The target is a helix-turn-helix protein from Hyphomicrobiales, possibly a single domain of it: MRFPDAVAEIRRSLGLTQEQFAEITGTTKRQVAEIETGKANPTVETLQRIAGLFGFSLGFVPRKSSEMQAPKM

The starting antibody Fv, with heavy (HC) and light (LC) chains each numbered sequentially, is: VH: QVQLVESGGGLVKPGGSLRLSCVSSGFTFSENIMSWVRQAPGGGLEWVANILLNGGNAYYVDSVKGRFTSSRDNTKNSLFLQLNSLRAEDTGIYYCTRMDVQFNNWGQGTLVTVSS VL: DVVLTQSPLSLPVILGQPASISCRSSQSLLDSDGYTYLNWFQQRPGQSPRRLIYKVSNRDSGVPERFSGSGSGTDFTLEISRVEAEDVGIYYCMQALKFPITFGQGTKVEIK

Co-folded model of the target and the binder:
Amino acid sequence: MRFPDAVAEIRRSLGLTQEQFAEITGTTKRQVAEIETGKANPTVETLQRIAGLFGFSLGFVPRKSSEMQAPKM
Amino acid sequence: QVQLVESGGGLVKPGGSLRLSCVSSGFTFSENIMSWVRQAPGGGLEWVANILLNGGNAYYVDSVKGRFTSSRDNTKNSLFLQLNSLRAEDTGIYYCTRMDVQFNNWGQGTLVTVSS
Amino acid sequence: DVVLTQSPLSLPVILGQPASISCRSSQSLLDSDGYTYLNWFQQRPGQSPRRLIYKVSNRDSGVPERFSGSGSGTDFTLEISRVEAEDVGIYYCMQALKFPITFGQGTKVEIK
Repeated sequence: MRFPDAVAEIRRSLGLTQEQFAEITGTTKRQVAEIETGKANPTVETLQRIAGLFGFSLGFVPRKSSEMQAPKM
Repeated sequence: QVQLVESGGGLVKPGGSLRLSCVSSGFTFSENIMSWVRQAPGGGLEWVANILLNGGNAYYVDSVKGRFTSSRDNTKNSLFLQLNSLRAEDTGIYYCTRMDVQFNNWGQGTLVTVSS
Repeated sequence: DVVLTQSPLSLPVILGQPASISCRSSQSLLDSDGYTYLNWFQQRPGQSPRRLIYKVSNRDSGVPERFSGSGSGTDFTLEISRVEAEDVGIYYCMQALKFPITFGQGTKVEIK
């Protein structure tokens, strides 16, 4: 799942407006909108803060043995 | 159907503490932000707190920050509000609600009275 | 904070006649998703609040058709087309756009 889609899904599934999400995450409504549309390039620190507030963590997941080895970005 | 049942209210002196509970059923508790809303004796409604999914984080109205702590146990479909350093202005009926875009489910409320 | 101001605060009504309650917001309640986040609640004597209307004009399930909501921007209205005895109680508007969530002062509806 792409980061913009994951962020949008978290917000919507929780019943939060973009205004409310921005308040909880310490961002702005503009930043939230740009993250969700893929226009923003948020830092890992920002994504970790957002993920942690809602019980998620950022990490690397192993690829299946049949796939090429590459760092997940 | 959705049910929310609050308990733990009572009479307490200023500076005292209470622990409120809310037991839920009829929806997937673990997937919903839950809220506390209180109603003053004059009828005024005030949102108090949102409790995020895993119970690790909550967001509070300024008047209760540092005094109230909310938590949840998703395995028991239960929501909690620890009320510390209570003041007379905290007197009211405390409702748990399901945080939704529109706040569509409310419990019956539990009465907290803070009086000398 | 968003301040909601209701008018009137006390509304004596005659059974079978229309009634109207106003709610004015200190800020626009429109989100970037195109929806306006103003809700109406009814609280009958001795009961918890019950949502009647969400997002300005949408009736909740089980809410009689005599209740309707309208408005835009900062000005909103709840209408009861023909008041019934069970409509006695206090009505609140609420903004659900931004934190802190805030409510109007309430309008007490009572039969003359």

Every structure and every statement about binding here comes from prediction, and nothing has been measured.

The first design carries HC V101L, in CDR-H3, and the mutation is predicted to be tolerated, with no clear gain or loss. The starting antibody has no reliable placement on the target. With leucine, one carbon longer than valine, the model shows contact with target G15, but this brings no overall advantage, and the starting antibody remains the reference.

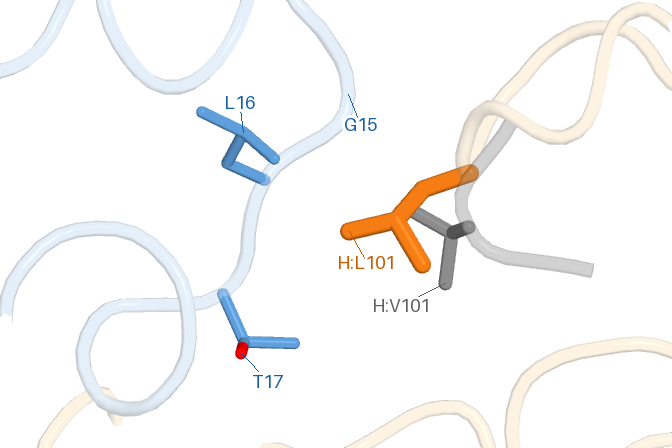
HC V101L near target G15, L16 and T17, with the old side chain gray, the new one orange and target residues blue. These views use one predicted model apiece and draw its polar contacts as dashes; only those that persist from model to model count as bonds in the text.

With HC M99S, also in CDR-H3, the modelled interaction gets weaker. A long, flexible, nonpolar side chain gives way to a short, polar one. Neither version settles into a dependable binding position, so contacts cannot explain the decline. Methionine stays.

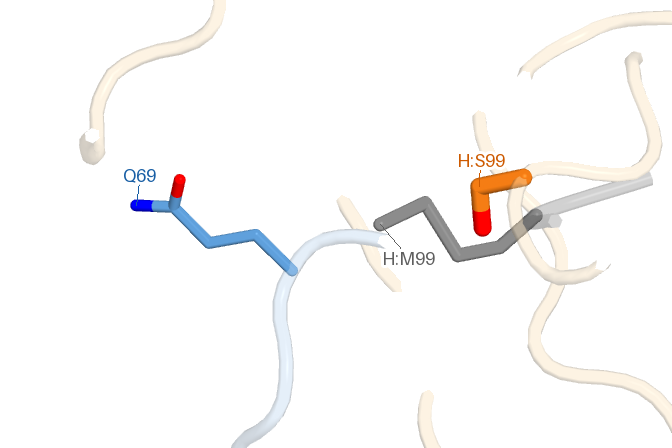
HC M99S and target Q69, with the earlier binder laid onto the new pose.

LC F99M, in CDR-L3, is predicted to be damaging. Methionine keeps the hydrophobic character of phenylalanine but lacks its flat, rigid ring. The complex is again too uncertain, before and after, to trace the loss to a particular contact, and the mutation is dropped.

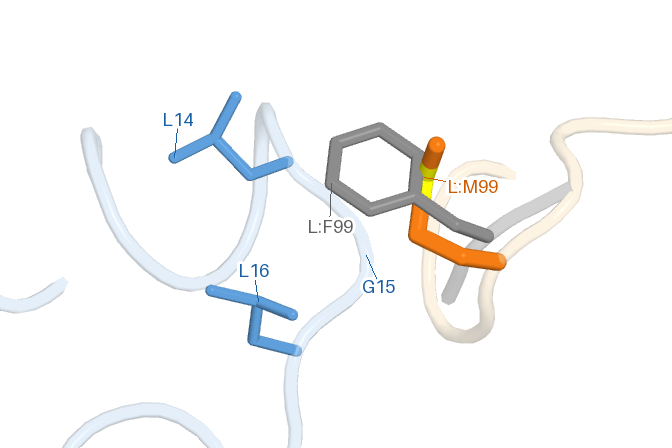
LC F99M and target L14, G15 and L16, with the earlier binder laid onto the new pose.

When HC D100Y is made in CDR-H3, the modelled interface improves. The antibody now takes up a defined position, with the tyrosine resting against target S13 near the end of a helix. Aspartate is costly to strip of water, whereas tyrosine offers a broad, uncharged face, which may suit this surface better. This design becomes the reference.

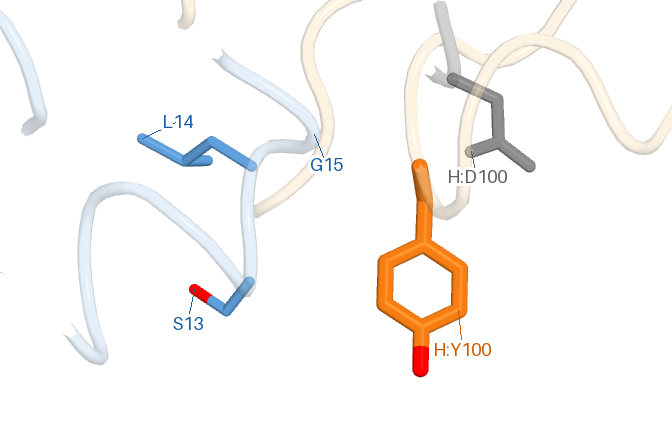
HC D100Y beside target S13, L14 and G15.

The design combining LC L30G and D31N in CDR-L1 with LC L97V in CDR-L3 is expected to be a much weaker binder. In the reference, LC L30 makes no consistent contact, while LC D31 hydrogen bonds to the backbone of target Q18 and E19, despite lying near the like charge of E19. LC L97 lies against target T17 and E19 and bonds to T17 through its own backbone.

After the mutations, the antibody can no longer be placed reliably. Asparagine removes a possible repulsion, but glycine may loosen its loop and valine has less reach than leucine. Their effects cannot be separated, and none is kept.

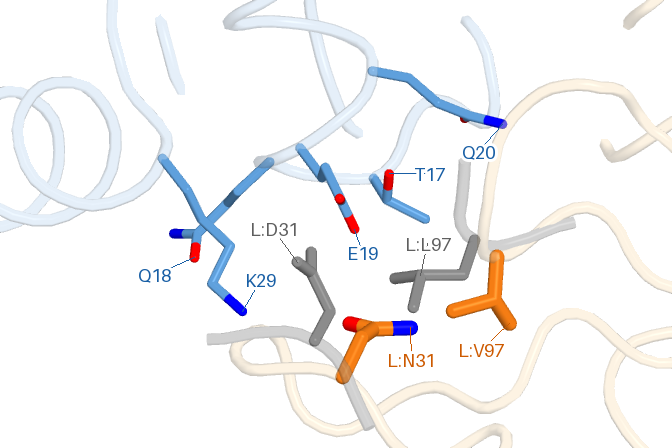
LC D31N and L97V with target T17, Q18, E19, Q20 and K29.

Together, HC I33L in CDR-H1 and LC L97F and K98Q in CDR-L3 make the modelled interface deteriorate sharply. In the reference, HC I33 meets the hydrophobic target residues L14 and L16, LC L97 covers target T17 and E19, and LC K98 forms a salt bridge with E19. The mutations move a branch point, introduce a bulky ring and remove a positive charge. Any of these could account for the loss of a well-defined complex, and the reference is unchanged.

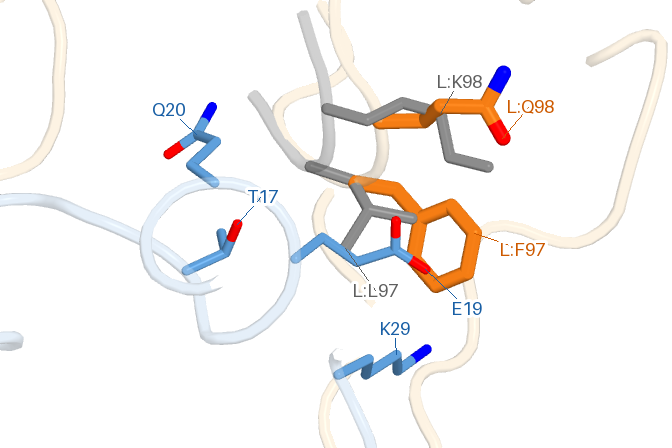
LC L97F and K98Q laid onto the reference pose, with target T17, E19, Q20 and K29.

On its own, HC I33M is predicted to be severely damaging. Where isoleucine sits against target L14 and L16, methionine leaves the whole binding position in doubt. Both are nonpolar, so shape probably matters here: a compact, branched side chain may fit these leucines better than a long, flexible one. Isoleucine is retained.

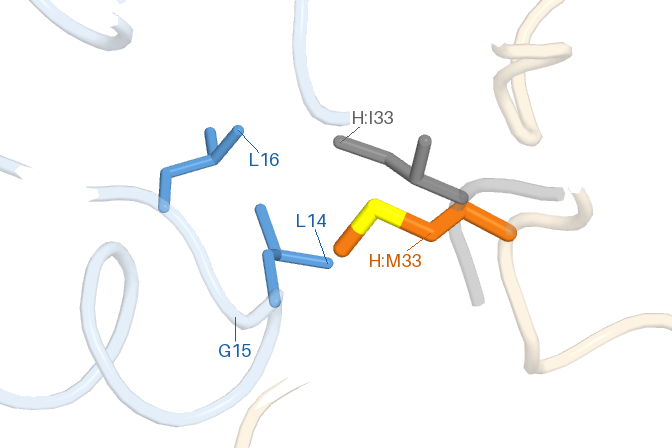
HC I33M laid onto the reference pose, with target L14, G15 and L16.

The modelled interaction gets far weaker with HC M99I, HC Y100Q and the CDR-L1 mutation LC Y37I. In the reference, HC M99 only skims target L14, G15, L16 and Q20, HC Y100 leans on S13, and LC Y37 on T17. The new design gives up both aromatic rings and adds branching near the CDR-H3 backbone, and no convincing complex emerges. The blame cannot be assigned to one mutation, and all are discarded.

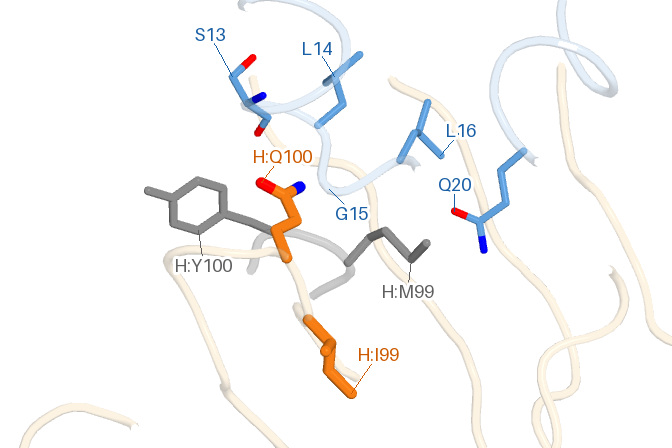
HC Y100Q and M99I laid onto the reference pose, with target S13, L14, G15, L16 and Q20.

HC V101L, now made alongside HC Y100, is predicted to be advantageous. Like valine, the leucine merely grazes target G15, so its own contacts do not explain the gain. Elsewhere, HC L52 comes to rest on target F54, while LC S32 loses contact with target K29, suggesting a small adjustment in how the antibody sits. A mutation that made no clear difference in the starting antibody thus helps in this setting, and the design becomes the reference.

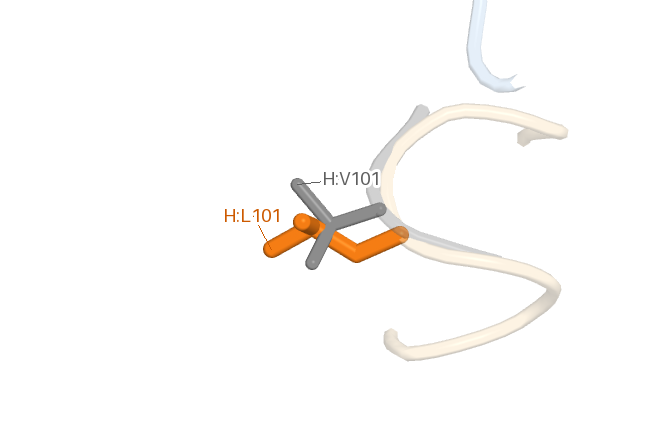
HC V101L, with no target residue close enough to be drawn.

LC Y37N gives a design that is expected to be a weaker binder. Tyrosine and asparagine both touch target T17, in the loop between two helices. The smaller amide may cover the threonine less well than the ring does, though the contacts show no clear cause. The reference keeps tyrosine for now.

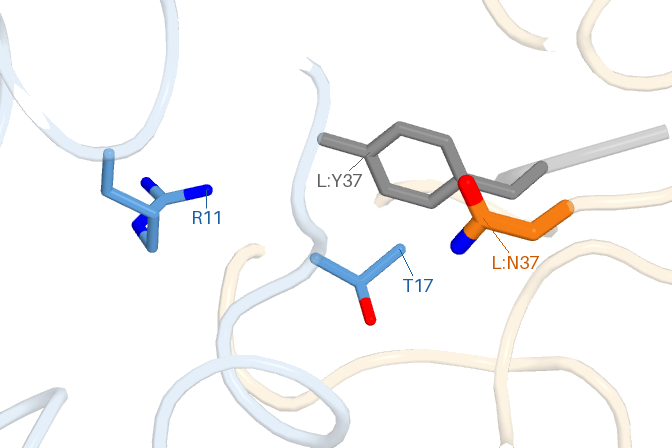
LC Y37N with target R11 and T17.

With LC F99S, the modelled interface deteriorates greatly. The phenylalanine lies across target Q20, E23 and I24 on one face of a helix, where a ring can cover both the isoleucine and the carbon stems of its polar neighbours. Serine is too small to do this, and the binding position becomes uncertain. Since methionine also fared worse earlier, the ring itself seems to matter, and it stays.

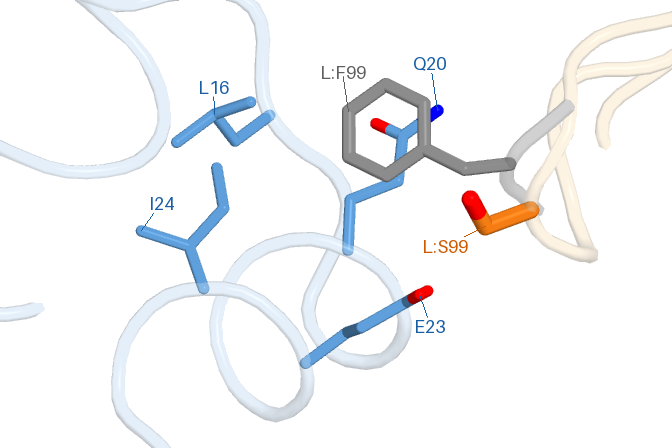
LC F99S laid onto the reference pose, with target L16, Q20, E23 and I24.

HC L52G, in CDR-H2, weakens the modelled interaction. Leucine nestles against target I24 and F54, hydrophobic residues from different helices. Glycine keeps only a faint contact with I24, and the antibody adopts a different orientation. The leucine probably helps to locate the antibody on this patch, and it is retained.

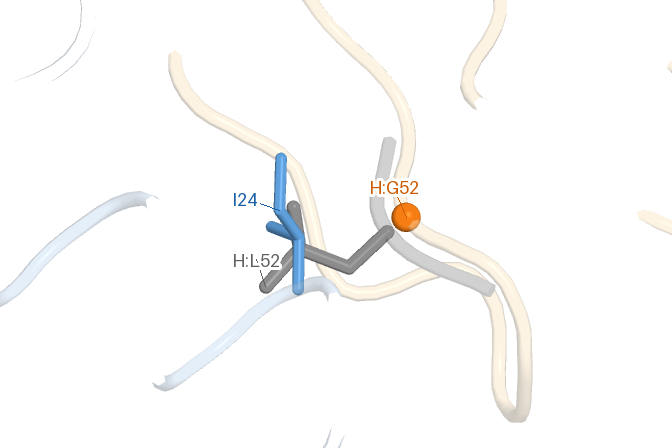
HC L52G and target I24, with the earlier binder laid onto the new pose.

Made alone, HC Y100Q is predicted to be damaging. Glutamine keeps tyrosine's contact with target S13, reaches L14 and adds a hydrogen bond to the S13 backbone, while HC M99 loses touch with target G15. A new hydrogen bond need not be a net gain, since it replaces bonds to water, and here it apparently does not make up for the ring. The reference stands.

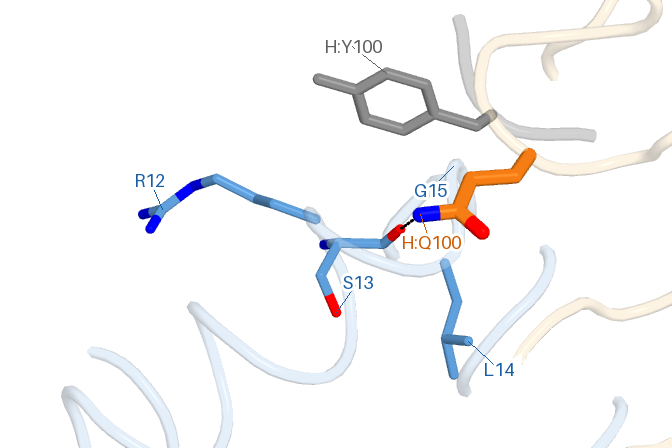
HC Y100Q with target R12, S13, L14 and G15.

A design with HC Y100L, LC A96R and LC L97V is expected to be a far weaker binder. In the reference, HC Y100 touches target S13, and the backbones of LC A96 and L97 hydrogen bond to target Q20 and T17, respectively. The mutated antibody has no dependable position on the target. Backbone bonds require a close approach, which a large arginine or a branched valine could disturb, but the lost tyrosine may also contribute. None of the mutations is carried forward.

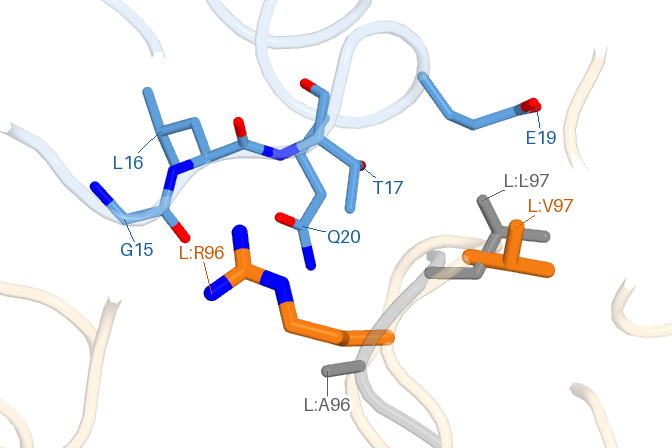
LC A96R and L97V laid onto the reference pose, with target G15, L16, T17, E19 and Q20.

Combining HC F103Y in CDR-H3, LC Y37N and LC I101L in CDR-L3 makes the modelled interaction much stronger. The mutated residues themselves hardly engage the target. HC position 103 makes no lasting contact with either ring, LC position 101 only brushes target Q20 before and after, and LC N37 touches target T17 more lightly than tyrosine did.

The larger changes lie elsewhere. HC Y100 moves from target S13 onto G15 and L16, and HC N54 gains a hydrogen bond to the backbone of target G52. Meanwhile HC I33 loses target L14, and HC M99 loses G15. The mutations may act indirectly, by reseating the loops. LC Y37N was unfavorable alone, so the gain presumably depends on one or both of its partners, but neither is isolated. This design becomes the reference.

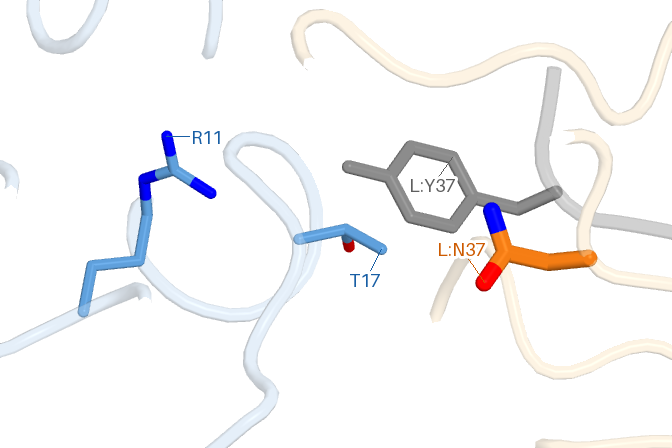
LC Y37N with target R11 and T17.

That design is the best overall, carrying HC D100Y, V101L and F103Y with LC Y37N and I101L. It is expected to be a much stronger binder than the starting antibody, although its interface is predicted with only moderate confidence.

Its sequence is: VH: QVQLVESGGGLVKPGGSLRLSCVSSGFTFSENIMSWVRQAPGGGLEWVANILLNGGNAYYVDSVKGRFTSSRDNTKNSLFLQLNSLRAEDTGIYYCTRMYLQYNNWGQGTLVTVSS VL: DVVLTQSPLSLPVILGQPASISCRSSQSLLDSDGYTNLNWFQQRPGQSPRRLIYKVSNRDSGVPERFSGSGSGTDFTLEISRVEAEDVGIYYCMQALKFPLTFGQGTKVEIK

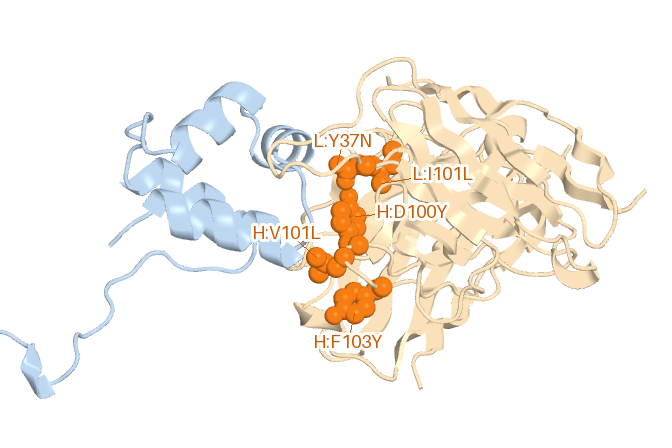
The whole final complex, with the target pale blue, the binder pale orange and the side chains that differ from the start as orange spheres.

The predictions favor a binder that covers the target from R11 to I24 and reaches across to G52 and F54. The best-supported needs are an aromatic ring at LC 99 over target Q20, E23 and I24, isoleucine at HC 33 against L16, and a hydrophobic side chain such as leucine at HC 52 against I24 and F54. In CDR-H3, they favor tyrosine at HC 100, which ends up covering target G15 and L16 and hydrogen bonding to Q20, together with leucine at HC 101 along S13 to G15.

Other modelled contacts are worth preserving, though none is tested singly. The backbones of LC A96 and L97 bond to target Q20 and T17, and LC K98 lies against E19. LC D33 supplies a negative charge for target R11 and R12, and LC S32 bonds to Q18. In CDR-H2, HC L53 meets target L14, while HC N54 and Y59 bond to the backbone of G52 and E23, respectively.

The predictions argue against shrinking the hydrophobic anchors, replacing HC I33 or LC F99 with flexible methionine, putting serine at HC 99, or trading the ring at HC 100 for a polar side chain. Combinations that alter LC L97 also fare badly, although its own share is unknown. Finally, HC V101L and LC Y37N show that a mutation's predicted outcome in one design need not hold in another.